# Mutating a nanobody against major sperm protein

The starting design was a 114-residue nanobody (VHH) modelled against strands and neighbouring loops of major sperm protein from Strongyloidea. Every structure and every effect on binding described here came from computational prediction, and none was measured.

Target: METDDFYKLREGMDNSLDPLVNIHEMIFRPLDKLVFNAPFDFDNITYHMTILNNTKHPIAFAIKGNCIPRVIAYPPYGILKSKQKIPVAVTMRKFDHTVHGAKDRIVYEWVLLKEYEDKFRPEMLRSNGIVRRKNILVQYNG

Starting nanobody: QVQLVESGGGLVQAGGSLRLSCAASGSLSGVIAMGWYRQAPGKQRELVAAIMADGSTIYADSVKGRFTLSRDNAKNTVYLQMNSLKPEDTAVYYCNVYIGTQYWGQGTQVTVSS

Folding the sequences together gives this model.
Amino acid sequence: METDDFYKLREGMDNSLDPLVNIHEMIFRPLDKLVFNAPFDFDNITYHMTILNNTKHPIAFAIKGNCIPRVIAYPPYGILKSKQKIPVAVTMRKFDHTVHGAKDRIVYEWVLLKEYEDKFRPEMLRSNGIVRRKNILVQYNG
Amino acid sequence: QVQLVESGGGLVQAGGSLRLSCAASGSLSGVIAMGWYRQAPGKQRELVAAIMADGSTIYADSVKGRFTLSRDNAKNTVYLQMNSLKPEDTAVYYCNVYIGTQYWGQGTQVTVSS
Repeated sequence: METDDFYKLREGMDNSLDPLVNIHEMIFRPLDKLVFNAPFDFDNITYHMTILNNTKHPIAFAIKGNCIPRVIAYPPYGILKSKQKIPVAVTMRKFDHTVHGAKDRIVYEWVLLKEYEDKFRPEMLRSNGIVRRKNILVQYNG
Repeated sequence: QVQLVESGGGLVQAGGSLRLSCAASGSLSGVIAMGWYRQAPGKQRELVAAIMADGSTIYADSVKGRFTLSRDNAKNTVYLQMNSLKPEDTAVYYCNVYIGTQYWGQGTQVTVSS
């Protein structure tokens, strides 16, 4: 399950404007983008996000993107209980910014779970109703 | 092809301390993160603390200021110093290594009595 294919973005799963999805279910800090400062070719850089389950339900989530494994999130997936907030470390590996990175993003995917679950399983994202998605842009401030 | 051996668990009174260690062996090239999760009966396994390859650390809110994660790169070992333990810290603690795949230890029981 934890291969590069697991982290790849799936076509047609953008429901950010779906009327059945409350855009405040998950609270992201930062909200929309994560900015890495130069230099990009010297060492790995890790910045932190927080994510908060703002619902009364458990949430199963996974972090995907078009720039993995160059930009990697940890934990890459998990379950958040109601009102749980966790840190997420986002590490940029050193790279040639002149060749890559122009439209990099990571994407949180999540579903509301009906019942308690003790660990994440990838089928949770396929079998628990509408999958929610949130893009976090990855920008490089040279 | 990664083996993780946890040690240091046990029974301790509230307010006490324990130090967990996790020694990693096997195919360790490309390690992204090493750290600890915990799972109490009937609860989900939750992240406690992790250290990234560049030395950056993350901690669950519930343990910040009480737990300290450190790493010995020469021994491929991480240590979790747990201070000011509370009954709610009672759980099986699992070592985790992430190399694009998550590897897990067998777990070590921590029990904090009131």

Numbering runs sequentially along each chain rather than by an antibody scheme, and residues belong to the nanobody unless marked as the target's.

Target Tyr74 lay among Ala33, Tyr37, Ala50, Met52, Ile58 and Tyr98, and hydrogen-bonded to Tyr37 and Asn96. In CDR2, Asp54 and Ser56 hydrogen-bonded to target Thr46 and His48, respectively. Framework residues 42–45 met the target's loop around Tyr116, while Asp61 formed a salt bridge with target Lys85. This design was the initial template, meaning the best design so far, on which each round was built.

## Round 1: p.Tyr59Pro and p.Gly100Arg

Relative to the template, p.Tyr59Pro with p.Gly100Arg greatly weakened the predicted association. Tyr59 had only grazed target Pro87, and Gly100 target Glu2 and Tyr7. Such slight contacts did not explain why the variant could not be placed reliably, though proline may have distorted the backbone.

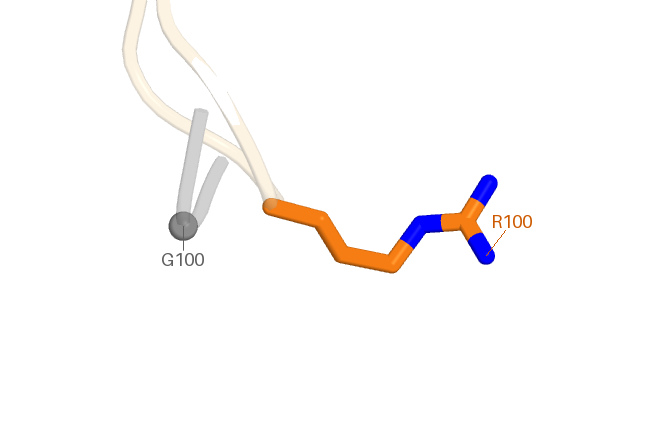
The p.Gly100Arg site overlaid on the template's pose, with no target residue near enough to draw; close-ups show old side chains gray, new ones orange and target residues blue. Each close-up shows one of several predicted models, with close polar atoms joined by dashes; some don't hold up in repeat predictions, and the text doesn't count them.

## Round 2: p.Ser56Ala and p.Tyr59Trp

When p.Ser56Ala and p.Tyr59Trp were introduced, the modelled complex was far weaker. Alanine lacks the hydroxyl that let Ser56 hydrogen-bond to target His48. That loss may have mattered, but so may the bulkier ring at 59. The template stayed.

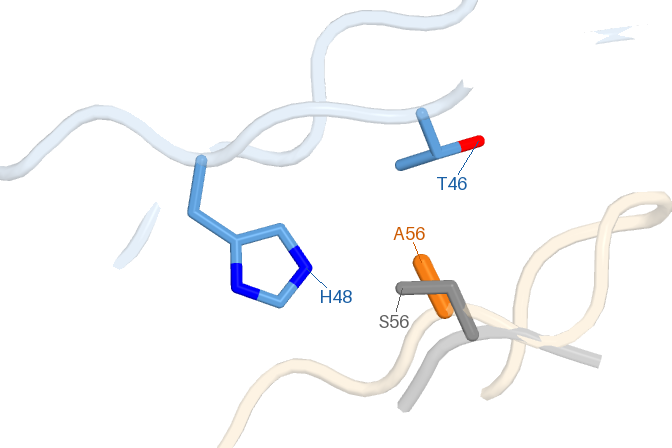
The p.Ser56Ala site overlaid on the template's pose, with target Thr46 and His48.

## Round 3: p.Met52Asn and p.Ser56Gln

Swapping in p.Met52Asn and p.Ser56Gln gave a much weaker predicted binder, and neither was kept. Met52 had rested against target Tyr74 and Ala89, a largely nonpolar patch that probably suited a short amide poorly. Glutamine at 56 could still form hydrogen bonds, but perhaps with unsuitable geometry.

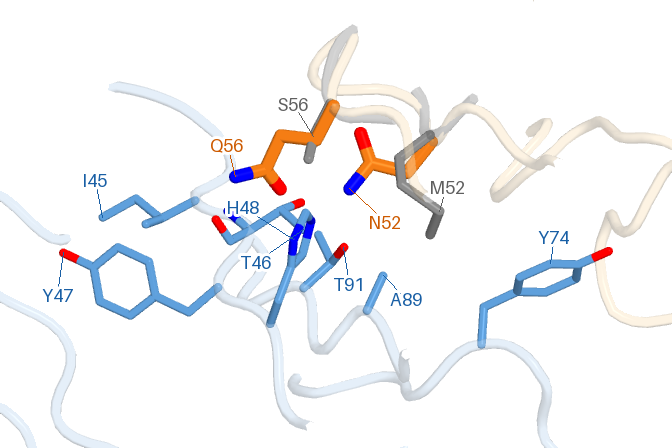
The p.Met52Asn and p.Ser56Gln sites overlaid on the template's pose, near target Thr46, His48, Tyr74 and Ala89.

## Round 4: p.Met52Ala and p.Ile58Leu

Compared with the template, p.Met52Ala with p.Ile58Leu sharply weakened the computed association. Alanine removed most of the side chain that had reached target Tyr74 and Ala89. Leucine moved the branch point of a residue fitted against target His48, Tyr74, Pro87 and Ala89. Either could have loosened the packing, and both were dropped.

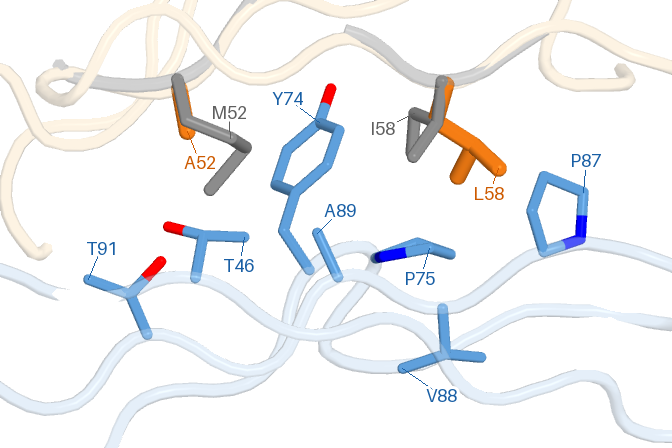
The p.Met52Ala and p.Ile58Leu sites overlaid on the template's pose, near target Tyr74, Pro87 and Ala89.

## Round 5: p.Ile58Val and p.Gly100Lys

With p.Ile58Val and p.Gly100Lys introduced, the predicted complex was much weaker, so the template stood. Valine keeps isoleucine's branching but is a carbon smaller, possibly leaving a gap beside target Pro87 and Ala89. Alternatively, CDR3 may have needed glycine's flexibility at 100, which would also fit round 1.

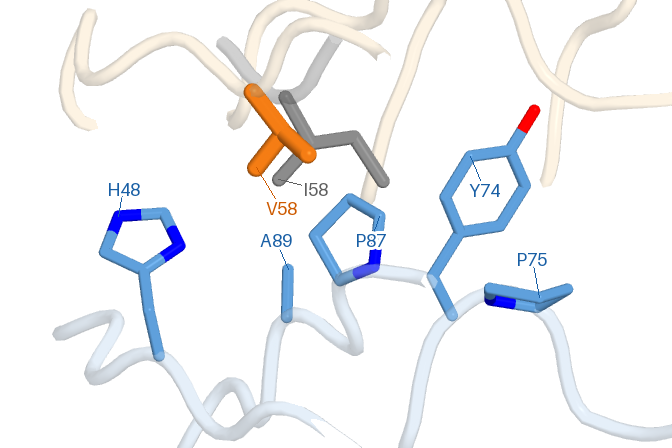
The p.Ile58Val site with target His48, Tyr74, Pro87 and Ala89.

## Round 6: p.Ile58Leu and p.Tyr98Thr

Substituting p.Ile58Leu and p.Tyr98Thr left a far weaker predicted binder, which was discarded. Tyr98 had lain against target Ile72, Tyr74 and Pro76, a surface threonine is probably too small to cover. Its effect could not be separated from that of Leu58.

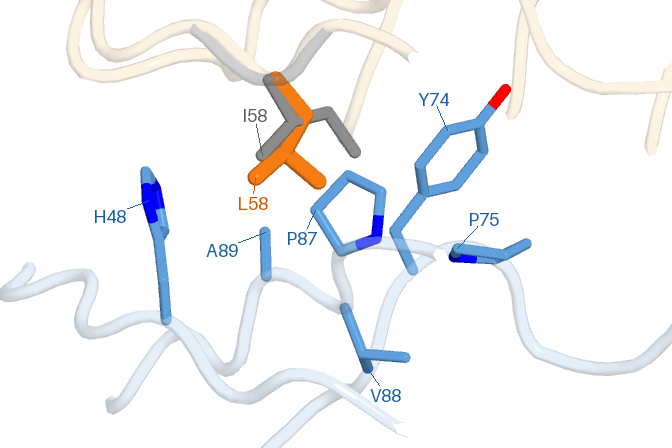
The p.Ile58Leu site overlaid on the template's pose, near target His48, Tyr74, Pro87 and Ala89.

## Round 7: p.Ile58Leu and p.Thr101Val

Against the template, p.Ile58Leu with p.Thr101Val greatly weakened the modelled association, and neither was retained. Valine removed a hydroxyl from the residue touching target Glu2. Leu58 had now fared badly with three different partners, suggesting, without proving, that shape mattered there as well as hydrophobicity.

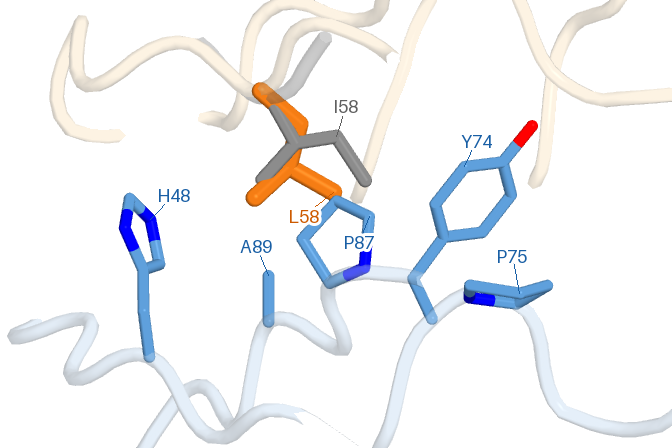
The p.Ile58Leu site with target His48, Tyr74, Pro87 and Ala89.

## Round 8: p.Gly30Val and p.Ser56Leu

Once p.Gly30Val and p.Ser56Leu were introduced, the computed complex was far weaker. Gly30 had merely brushed target Arg93, whereas Ser56 had hydrogen-bonded to target His48, which leucine's side chain cannot do. Valine might also have strained CDR1. The template was unchanged.

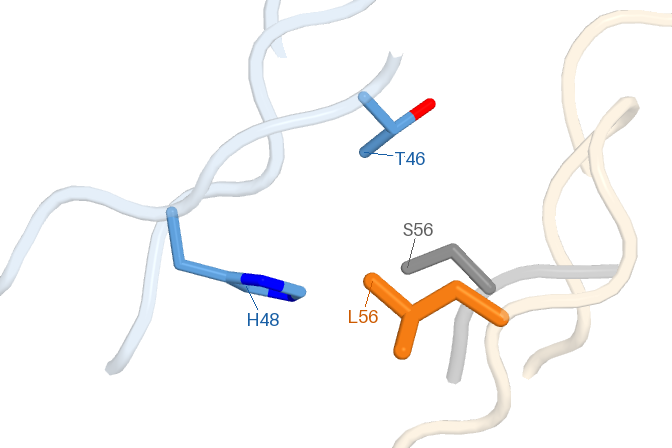
The p.Ser56Leu site with target Thr46 and His48.

## Round 9: p.Thr57Val and p.Tyr98Val

Swapping in p.Thr57Val and p.Tyr98Val produced a much weaker predicted binder, which was set aside. Thr57 had made only glancing contact with target His48. The likelier cost, as in round 6, was losing the aromatic ring against target Ile72, Tyr74 and Pro76.

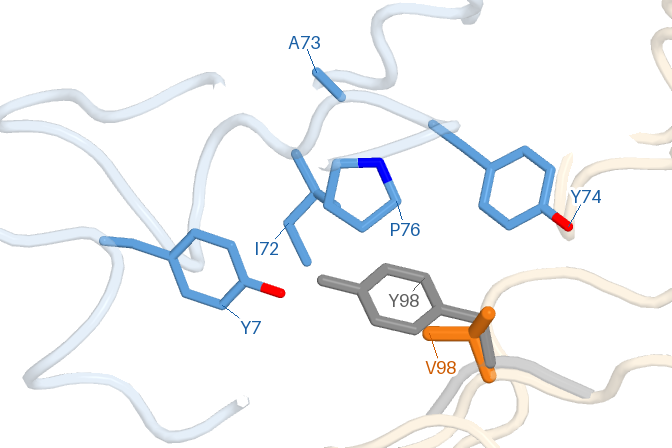
The p.Tyr98Val site overlaid on the template's pose, near target Ile72, Tyr74 and Pro76.

## Round 10: p.Gly30Asn and p.Ile58Glu

Relative to the template, p.Gly30Asn with p.Ile58Glu severely weakened the predicted association. Burying glutamate against target Pro87 and Ala89 would strip water from a charged group, a plausible penalty, although the peripheral change at 30 may have contributed. Neither went forward.

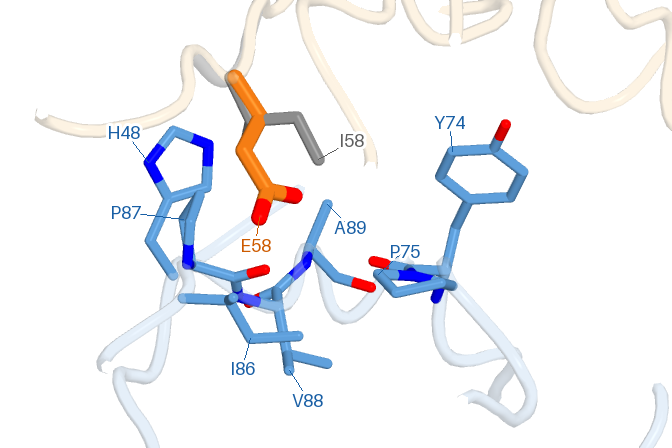
The p.Ile58Glu site overlaid on the template's pose, near target His48, Tyr74, Pro87 and Ala89.

## Round 11: p.Ala33Pro and p.Tyr59Phe

When p.Ala33Pro and p.Tyr59Phe were introduced, the modelled complex was much weaker, and the template remained. Ala33 had sat against target Tyr74, and proline, which restricts the backbone and lacks an amide hydrogen, may have disturbed that fit. Phenylalanine only removed a hydroxyl, but was not tested alone.

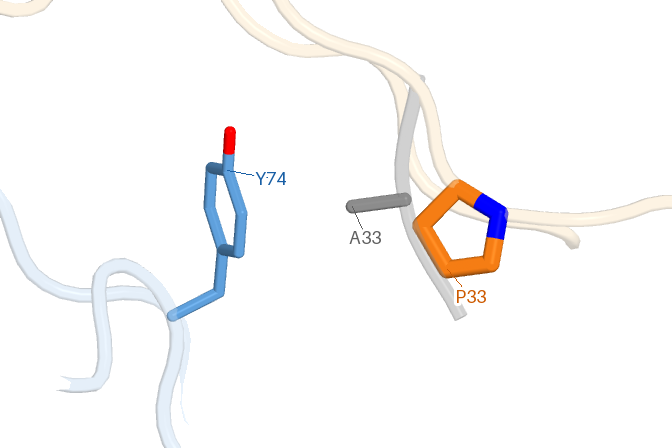
The p.Ala33Pro site overlaid on the template's pose, with target Tyr74.

## Round 12: p.Ala50Gly and p.Thr101Tyr

With p.Ala50Gly and p.Thr101Tyr swapped in, the nanobody ended up a far weaker predicted binder. Glycine removed the methyl group that had met target Tyr74, while tyrosine may have crowded target Glu2. Both were dropped.

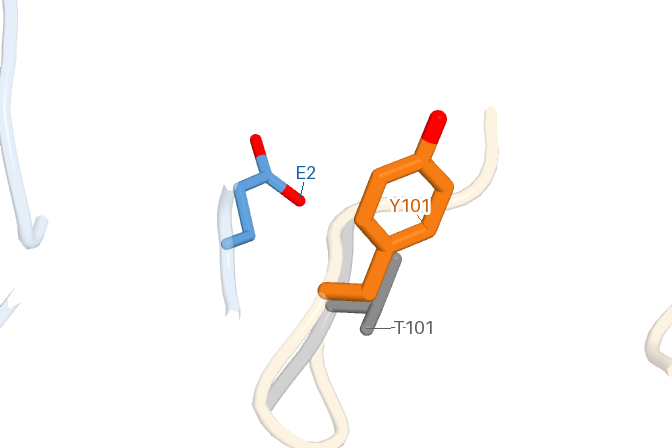
The p.Thr101Tyr site overlaid on the template's pose, with target Glu2.

## Round 13: p.Gly30Ser and p.Ser56His

Compared with the template, p.Gly30Ser with p.Ser56His strengthened the predicted association, and this variant became the template. Ser30 made no persistent contact where glycine had brushed target Arg93. His56 preserved serine's contact with target Thr46 and its hydrogen bond to target His48, perhaps filling the space better with its ring.

Elsewhere, Tyr37 and Ile58 stopped packing against target Tyr74, and Arg45 lost its backbone hydrogen bond to target Asp118. The contacts therefore did not clearly explain the gain, and neither mutation could be credited alone.

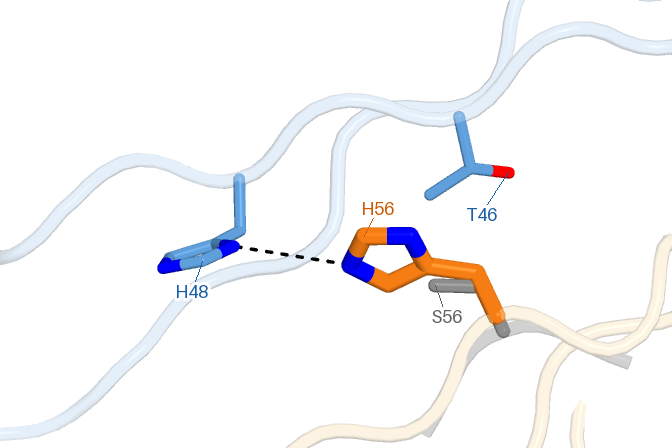
The p.Ser56His site with target Thr46 and His48.

## Round 14: p.Ile32Phe and p.Gln102Met

When p.Ile32Phe and p.Gln102Met were added, the predicted complex was tighter, and both joined the template. Phe32 leaned on target Ile72, as isoleucine had. Gln102 had touched and hydrogen-bonded to target Tyr77; Met102 gave up that bond but lay across target Tyr74, Pro76 and Tyr77. Tyr37 also lost its hydrogen bond to target Tyr74. Broader nonpolar contact plausibly outweighed these losses, though the share of each mutation was unknown.

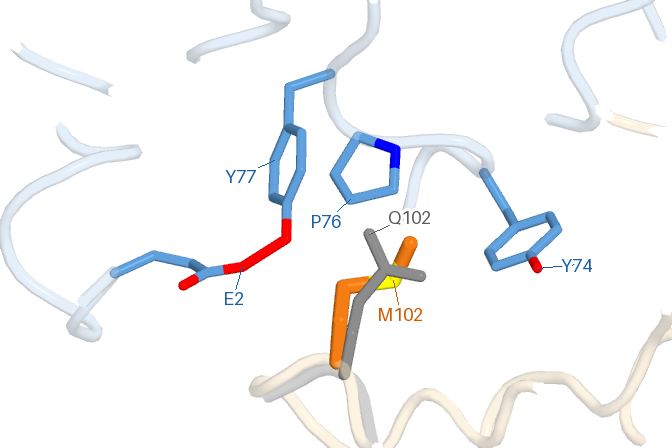
The p.Gln102Met site with target Glu2, Tyr74, Pro76 and Tyr77.

## Round 15: p.Phe32Ile and p.Met52Phe

Swapping in p.Phe32Ile and p.Met52Phe gave a far weaker predicted binder than the template, and neither was kept. The variant had no reliable placement on the target. Ile32 had sat against target Ile72 in earlier templates, so suspicion fell more on Phe52, whose rigid ring may not have fitted against target Tyr74 and Ala89 as flexible methionine did.

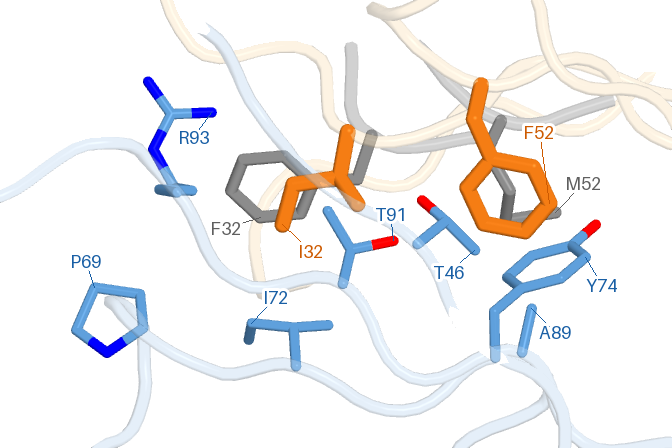
The p.Phe32Ile and p.Met52Phe sites near target Ile72, Tyr74 and Ala89.

## The resulting design and what the target wants

The best design came from round 14 and carried p.Gly30Ser, p.Ile32Phe, p.Ser56His and p.Gln102Met. It was predicted to bind better than the start, with moderate confidence in the interface, in which Arg45 again hydrogen-bonded to target Asp118.

Final nanobody: QVQLVESGGGLVQAGGSLRLSCAASGSLSSVFAMGWYRQAPGKQRELVAAIMADGHTIYADSVKGRFTLSRDNAKNTVYLQMNSLKPEDTAVYYCNVYIGTMYWGQGTQVTVSS

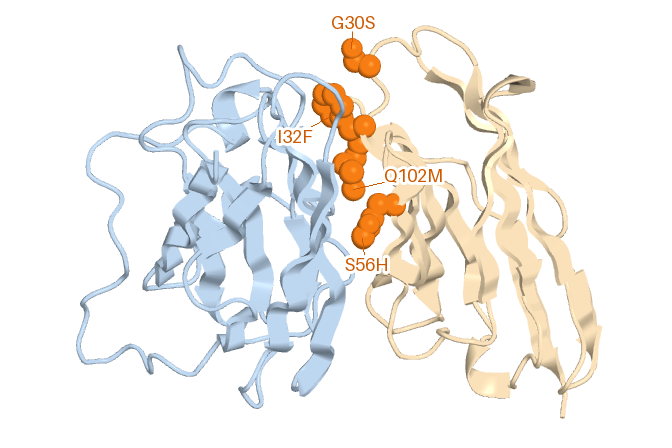
The final complex, with the target pale blue, the nanobody pale orange and the mutated side chains as orange spheres.

Mutations always came in pairs, and none of the rejected variants could be placed reliably, so preferences at single positions remain inferences. The predictions favored a close, largely nonpolar fit around target Tyr74 and its neighbours: small alanines at 33 and 50, flexible methionines at 52 and 102, isoleucine at 58, and aromatic rings at 32 and 98, with Asn96 supplying a hydrogen bond. Around this core, the favored design kept polar partners: Asp54 for target Thr46, His56 for target His48, Asp61 for target Lys85, and residues 43–45 for the target's Tyr116–Asp118 loop.

The predictions disfavored variants that replaced Met52 or Ile58, even conservatively, shrank Tyr98, or put alanine, leucine or glutamine at 56. They also argued for caution with proline at 33 or 59, and with long, positively charged side chains in place of Gly100.